The target, a VapC family toxin from a type II toxin-antitoxin system (Terrabacteria group): MKIVLDTNVLSELMKPQGSQTVKSWVAAQPRENLFTTSINQAEILGGIAIMPEGKRSKALQELAQAMFTEDFAGQILVFDSDSANCFAQITSDRRKKGKPIA

The starting design, a 70-residue minibinder: MKIVPIKFKSSEEIEKFAKNLGKKYGVSTSELALLAQAAQFKKKDEDDDDDVVVVFTDLTEEEVEETKND

Folding the sequences together gives this model.
Amino acid sequence: MKIVLDTNVLSELMKPQGSQTVKSWVAAQPRENLFTTSINQAEILGGIAIMPEGKRSKALQELAQAMFTEDFAGQILVFDSDSANCFAQITSDRRKKGKPIA
Amino acid sequence: MKIVPIKFKSSEEIEKFAKNLGKKYGVSTSELALLAQAAQFKKKDEDDDDDVVVVFTDLTEEEVEETKND
Repeated sequence: MKIVLDTNVLSELMKPQGSQTVKSWVAAQPRENLFTTSINQAEILGGIAIMPEGKRSKALQELAQAMFTEDFAGQILVFDSDSANCFAQITSDRRKKGKPIA
Repeated sequence: MKIVPIKFKSSEEIEKFAKNLGKKYGVSTSELALLAQAAQFKKKDEDDDDDVVVVFTDLTEEEVEETKND
């Protein structure tokens, strides 16, 4: 079984006061089954990068760096060309319905 | 925060779910991109019997079932 975690789950794992339901559920899973994506990595790192410089932002940067390079080493799904083609098909109906038909 | 894990048995299931989700609910483009990556992950792993689970925290179990059953 392979489990893909989104940005919201990753954010909760990084928070000291984050949801214990989330933390316990993730902790119960075998480490080799836990994956995330490069898009979610970009969202986490981007959110930290716009924070004011200080002890909090530096601590979060170090935590995020450790999470993506150690905890998810080799388990970060890449947004490649095939993923881009798939994404285009998934979103096509939203784009075509921009104007009313009638 | 509530966790809603969704099990998918094929890349086609993931793609169909993502398309329905994007139509029914105003989910972020990053969530749809995650599902695209998960679909490719399952597709490239076709000779592996492992299911792919995607975890959502911004949908209810009812919304998931509606999306899955359309």

The binder's second strand pairs with the target strand running from Lys2 to Leu5. Its N-terminus lies against target Val22 and Trp25, and its helices cover a hydrophobic patch around target Phe79, Phe87 and Ile90. All structures and outcomes here are computed, not measured.

Each candidate is made from the best design so far, the reference. Below, three-letter names mean target residues unless marked as the binder's, while substitutions and numbered positions always belong to the binder.

The first candidate combines I3P, T29D, L34T and Q40M. Originally, position 3 touches Val22 and Trp25, 29 touches Phe87, 34 touches Val4, Asp6 and Thr37, and 40 touches Asp82, Ser83 and Cys86. The variant is predicted to bind more strongly and becomes the reference. The proline adds Thr21, the aspartate forms a salt bridge with Arg94, and the threonine trades its packing for a hydrogen bond to Asn40. Better polar matching may help, though no substitution is isolated.

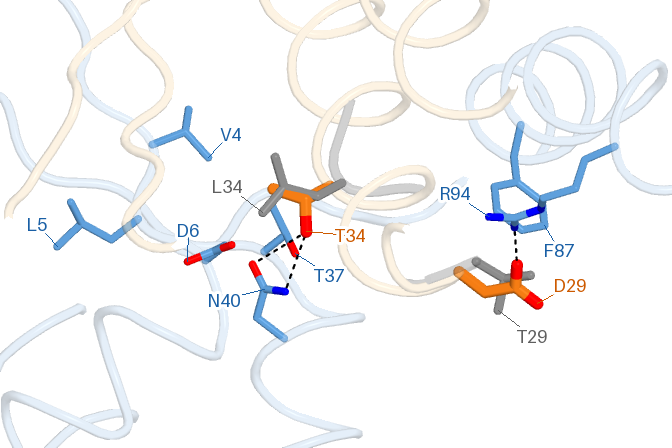
L34T and T29D, with old side chains gray, new ones orange, and target residues including Asn40 and Arg94 blue. Dashes in these pictures mark polar contacts in a single prediction; the text goes by what most predictions agree on, which may be fewer bonds.

Next come E15L, L32M, A36L and V55A. Positions 15, 32 and 36 meet the helix around Phe87, while 55 contacts Leu5, Val9 and Trp25. The prediction is greatly impaired binding. The alanine loses Leu5 and Val9, and the methionine loses Thr91, so thinner packing is a plausible cause.

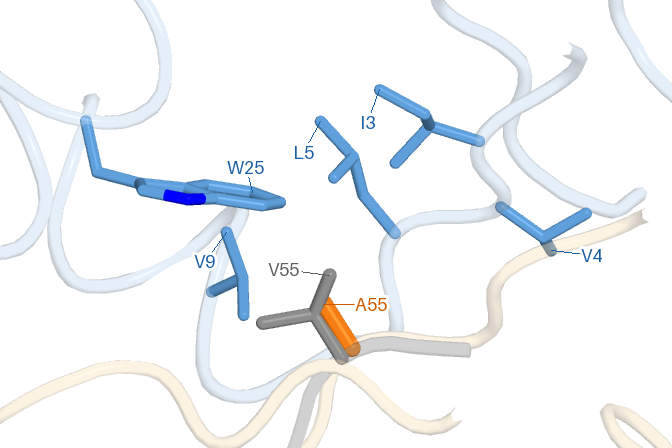
V55A beside target Leu5, Val9 and Trp25.

E31D, L32F and T57R change an acid near Asp6, a leucine on Phe87, Ile90 and Thr91, and a threonine grazing Asn8. The modelled interaction suffers. The aspartate still faces Asp6, the phenylalanine adds Arg94, and the arginine pairs with Glu12. Binder Met1 loses Glu12 and Val22, which may offset those gains.

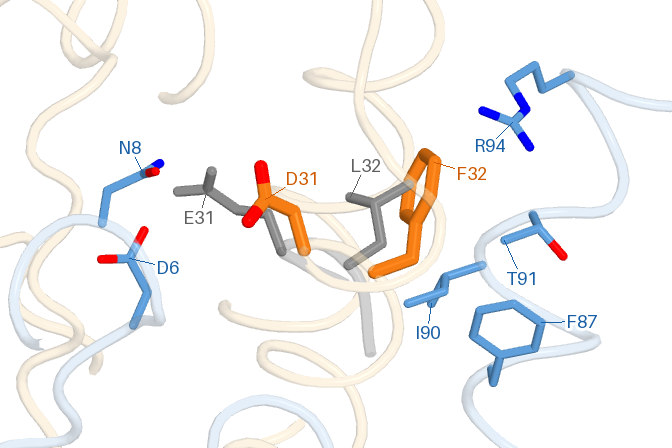
L32F and E31D near target Asp6, Phe87 and Arg94.

P5K, A18I, A33F and V55I enlarge residues touching Trp25, Ile90, the Phe79 patch and Leu5, respectively. This candidate shows much poorer predicted binding. The new side chains keep those partners, but position 55 loses its backbone hydrogen bond to Val4. Extra bulk may be disturbing a close fit.

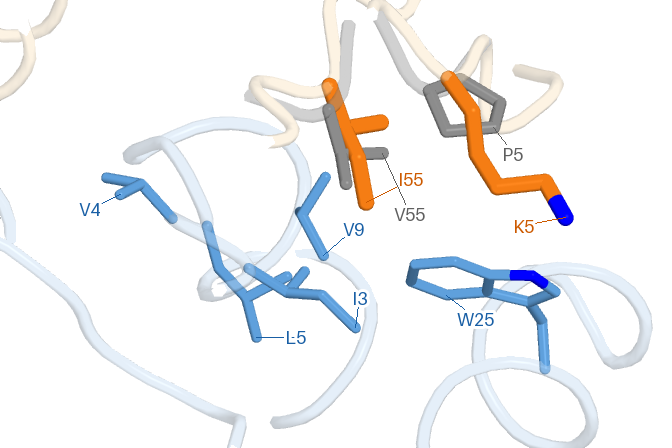
V55I and P5K beside target Val4, Leu5 and Trp25.

K19H replaces a lysine skimming Asp93, and V55R replaces the valine against Leu5, Val9 and Trp25. Binding is expected to be far weaker, and no reliable bound arrangement emerges. A long, charged side chain in that hydrophobic site is the likelier cause.

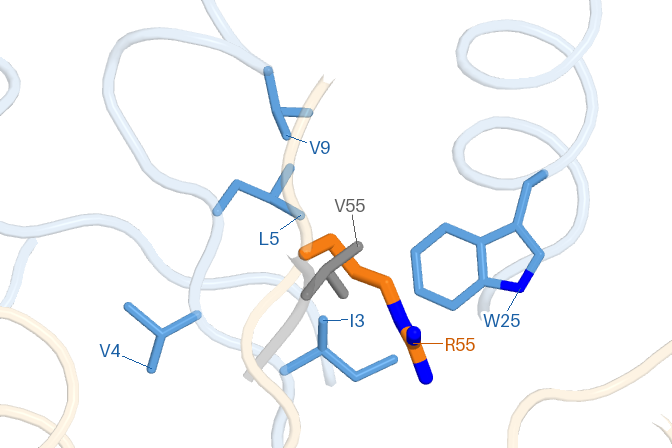
V55R among target Leu5, Val9 and Trp25.

P3L, E31T, T34L and F41L alter the proline on Thr21, Val22 and Trp25, the acid near Asp6, the threonine bonded to Asn40, and the ring on Lys2, Phe35 and Leu77. Computed binding is essentially unaltered. The repulsion at 31 disappears and 34 regains its original packing, while the Thr21, Asn40 and Phe35 contacts go. Gains and losses may cancel, and the reference stays.

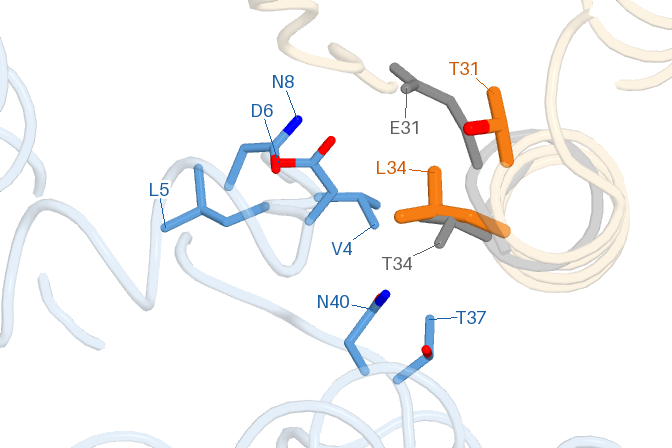
T34L and E31T near target Val4, Asp6 and Asn40.

K19E and G26P change the lysine skimming Asp93 and a loop glycine with no lasting target contact. The predicted interaction benefits, and both are carried forward. Local contacts don't explain it, since the glutamate sits near the like-charged Asp93 and the proline has no steady partner. Elsewhere, binder Val55 gains a backbone hydrogen bond to Asp6, which binder Phe56 now also touches. The proline might help by stiffening its loop.

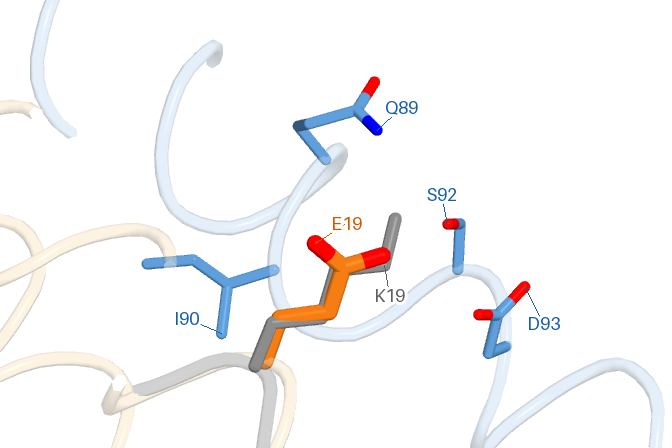
K19E near target Ile90 and Asp93.

D50V, D51Y and V54L replace an aspartate holding Met1 and Lys2, another backbone-paired with Lys2, and a valine brushing Val4. Modelled binding is much poorer. The tyrosine reaches Met1 and Ile3, and the leucine reaches Asp6. However, position 50 loses its Lys2 salt bridge and the strand pairing shifts, which probably outweighs the added packing.

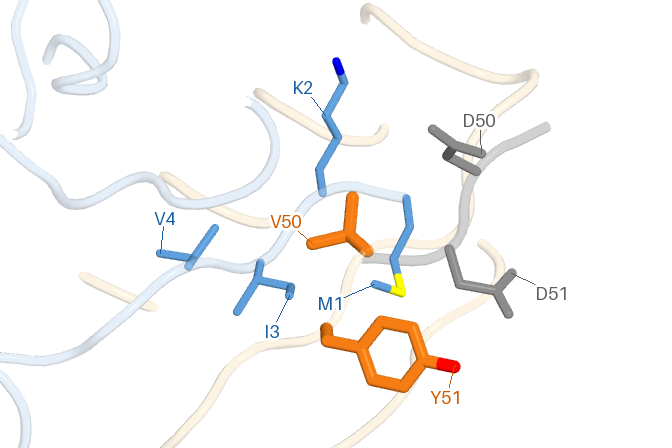
D51Y and D50V along target Met1 to Val4, with the old binder laid onto the new pose.

M1F and V53A change the methionine contacting Glu12 and Ser19 and the strand valine resting on Met1 and Ile3. The variant is predicted to bind far less strongly, with no dependable placement. Either an oversized terminal ring or reduced strand packing could be responsible.

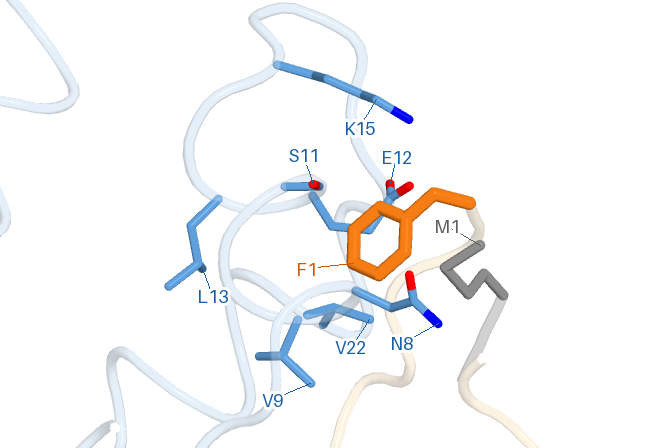
M1F near target Glu12 and Val22, with the variant laid onto the earlier design's pose.

A18E and T57H replace small residues on Ile90 and Val9. The calculation gives severely impaired binding. The histidine meets Asn8 and Glu12, while binder Val55 loses Val9. The glutamate leaves Ile90 to pair with Arg94 as binder Asp29 loses that bridge, suggesting that packing is sacrificed merely to swap charge partners.

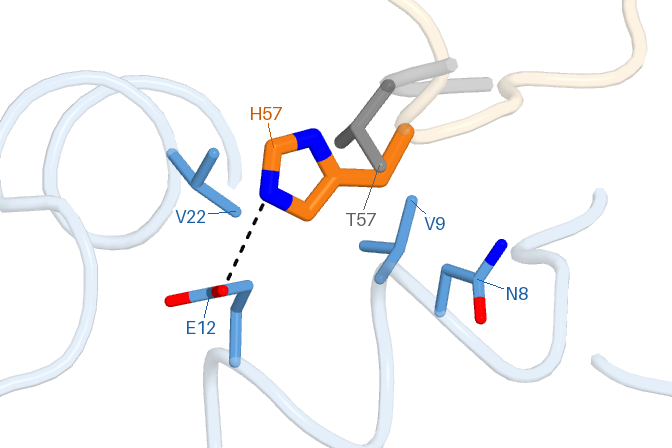
T57H beside target Asn8, Val9 and Glu12.

S28W, V54W and D58L affect residues lightly touching Arg94 and Val4, plus an acid near Asp6. The computed interaction suffers badly, and the complex is too uncertain to read contacts from. The tryptophans may simply be too large.

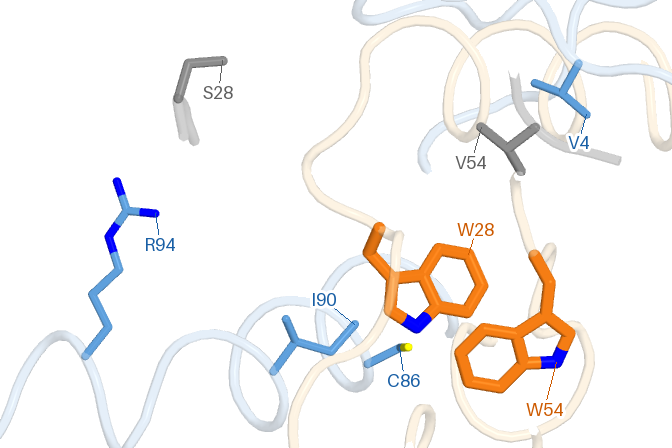
V54W and S28W near target Val4 and Arg94, with the variant laid onto the earlier design's pose.

P3V, P26A and D29T replace the proline on Thr21, Val22 and Trp25, the free loop proline, and the aspartate paired with Arg94. Predicted binding is much poorer. The valine keeps its partners, but the Arg94 bridge goes, as does the backbone bond from binder Val55 to Asp6. Lost charge pairing and looser loops could both contribute.

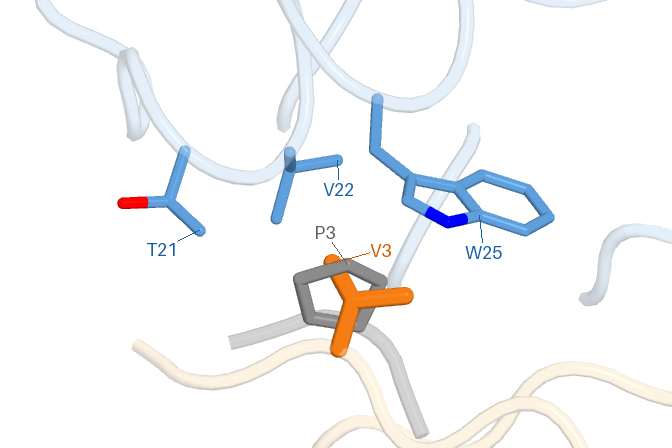
P3V against target Thr21, Val22 and Trp25.

L32I, F41L, V55N and D58T alter residues on the Phe87, Phe35 and Leu5 patches, along with an acid near Asp6. Expected binding falls far below the reference, with no trustworthy pose. A polar asparagine in the hydrophobic site at 55 is a reasonable suspect, though it isn't tested alone.

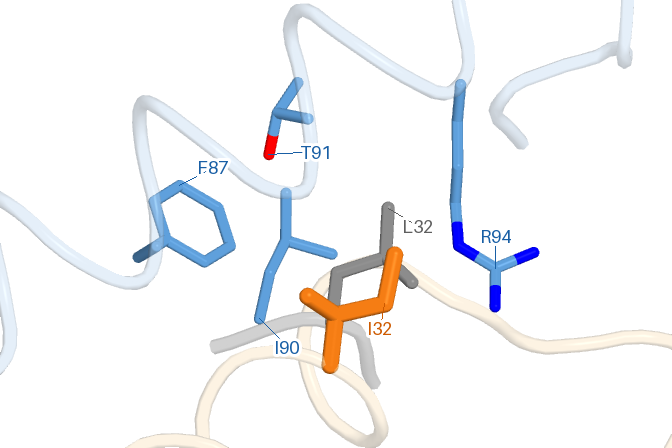
L32I beside target Phe87, Ile90, Thr91 and Arg94.

F41D and F56L remove the rings touching Lys2, Phe35 and Leu77 (from 41) and Asp6 (from 56). The model reports heavily impaired binding and cannot place the binder reliably. Leucine at 41 appeared in an earlier tie, so a charge on this greasy patch may matter more than losing that ring. Position 56 could contribute too.

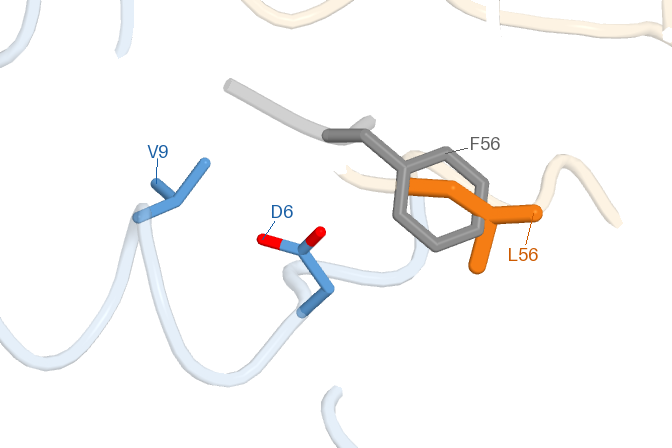
F56L near target Asp6 and Val9.

D51L and V52T change the aspartate backbone-paired with Lys2 and a valine just reaching Lys2 and Val4. The predicted interaction suffers greatly. The leucine now lies against both, and the threonine bonds to their backbones. The strand appears to slip out of its earlier register, and the binder's N-terminus loses contacts as well.

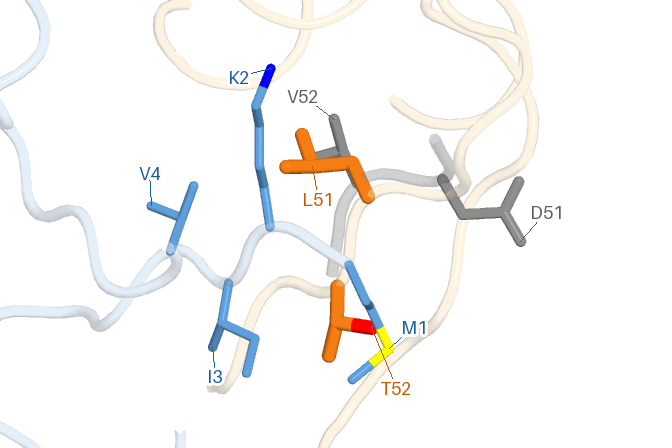
V52T and D51L along target Met1 to Val4.

E31L, A33V and F41L replace the glutamate near Asp6, the alanine on Ile39, Phe79 and Phe87, and the ring on Phe35. This candidate shows poorer computed binding. Position 31 now packs against Asp6 and 33 keeps its partners, but the Phe35 contact and binder Val55's bond to Asp6 disappear. Since F41L was part of the tie, crowding at 33 or the change at 31 may be involved.

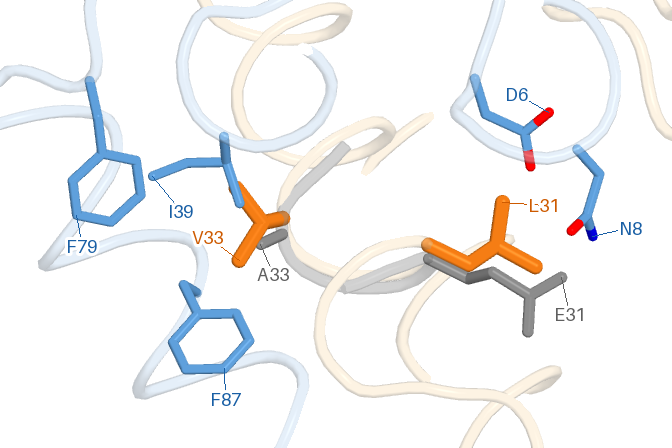
A33V and E31L near target Asp6, Ile39, Phe79 and Phe87.

M1Q, Q37T and D49P change the methionine at Glu12 and Ser19, a glutamine hydrogen-bonded to target Thr37, Ser38 and Phe79, and a loop aspartate without a steady partner. The variant is predicted to bind more strongly and becomes the reference. Position 1 keeps its contacts, 49 still has none, and the new threonine gives up the hydrogen bonds while resting on target Thr37 and Leu77. The contacts offer no clear explanation for the gain.

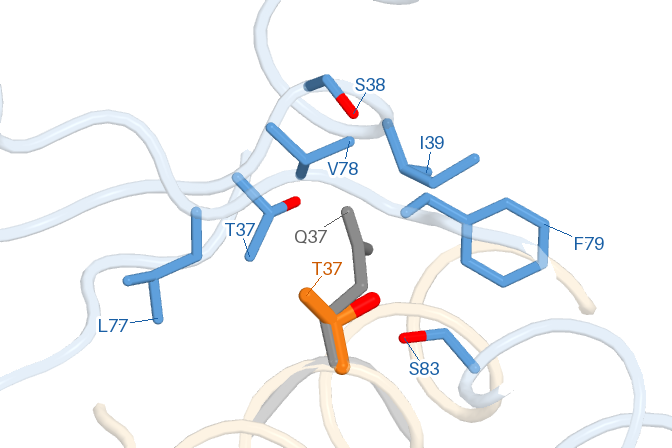
Q37T beside target Thr37, Ser38, Leu77 and Phe79.

That candidate is the best overall, with predicted binding far better than the start. It carries M1Q, I3P, K19E, G26P, T29D, L34T, Q37T, Q40M and D49P.

Its sequence: QKPVPIKFKSSEEIEKFAENLGKKYPVSDSELATLATAAMFKKKDEDDPDDVVVVFTDLTEEEVEETKND

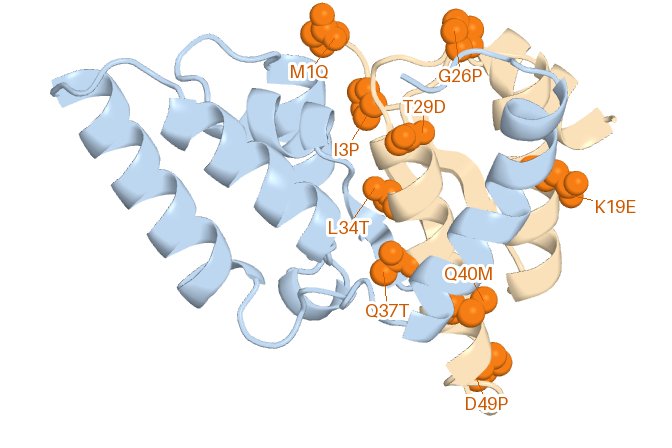
The final complex, with the target pale blue, the binder pale orange, and side chains that differ from the start as orange spheres.

The predictions favor a binder strand paired in register with target Lys2, Val4 and Asp6, with valines at 53 and 55 and nearby loop aspartates facing Lys2. Every candidate that changes 55 fares far worse, although each carries other substitutions too.

On the helices, they favor alanine at 18, 33 and 36 and leucine at 32 against the target's hydrophobic patch, plus a hydrophobic residue at 41 for Phe35 and Leu77. Polar residues line the edges, with aspartate at 29 near Arg94 (though that bridge is absent from the final model), serine at 30 for Glu43 and lysine at 44 for Asp80 and Asp82. Loop prolines at 3, 26 and 49 each accompany a predicted gain, without being tested alone. The changes to avoid appear to be extra bulk at snug positions, charged or polar groups on hydrophobic patches, and substitutions around 50 to 54 that shift the strand pairing.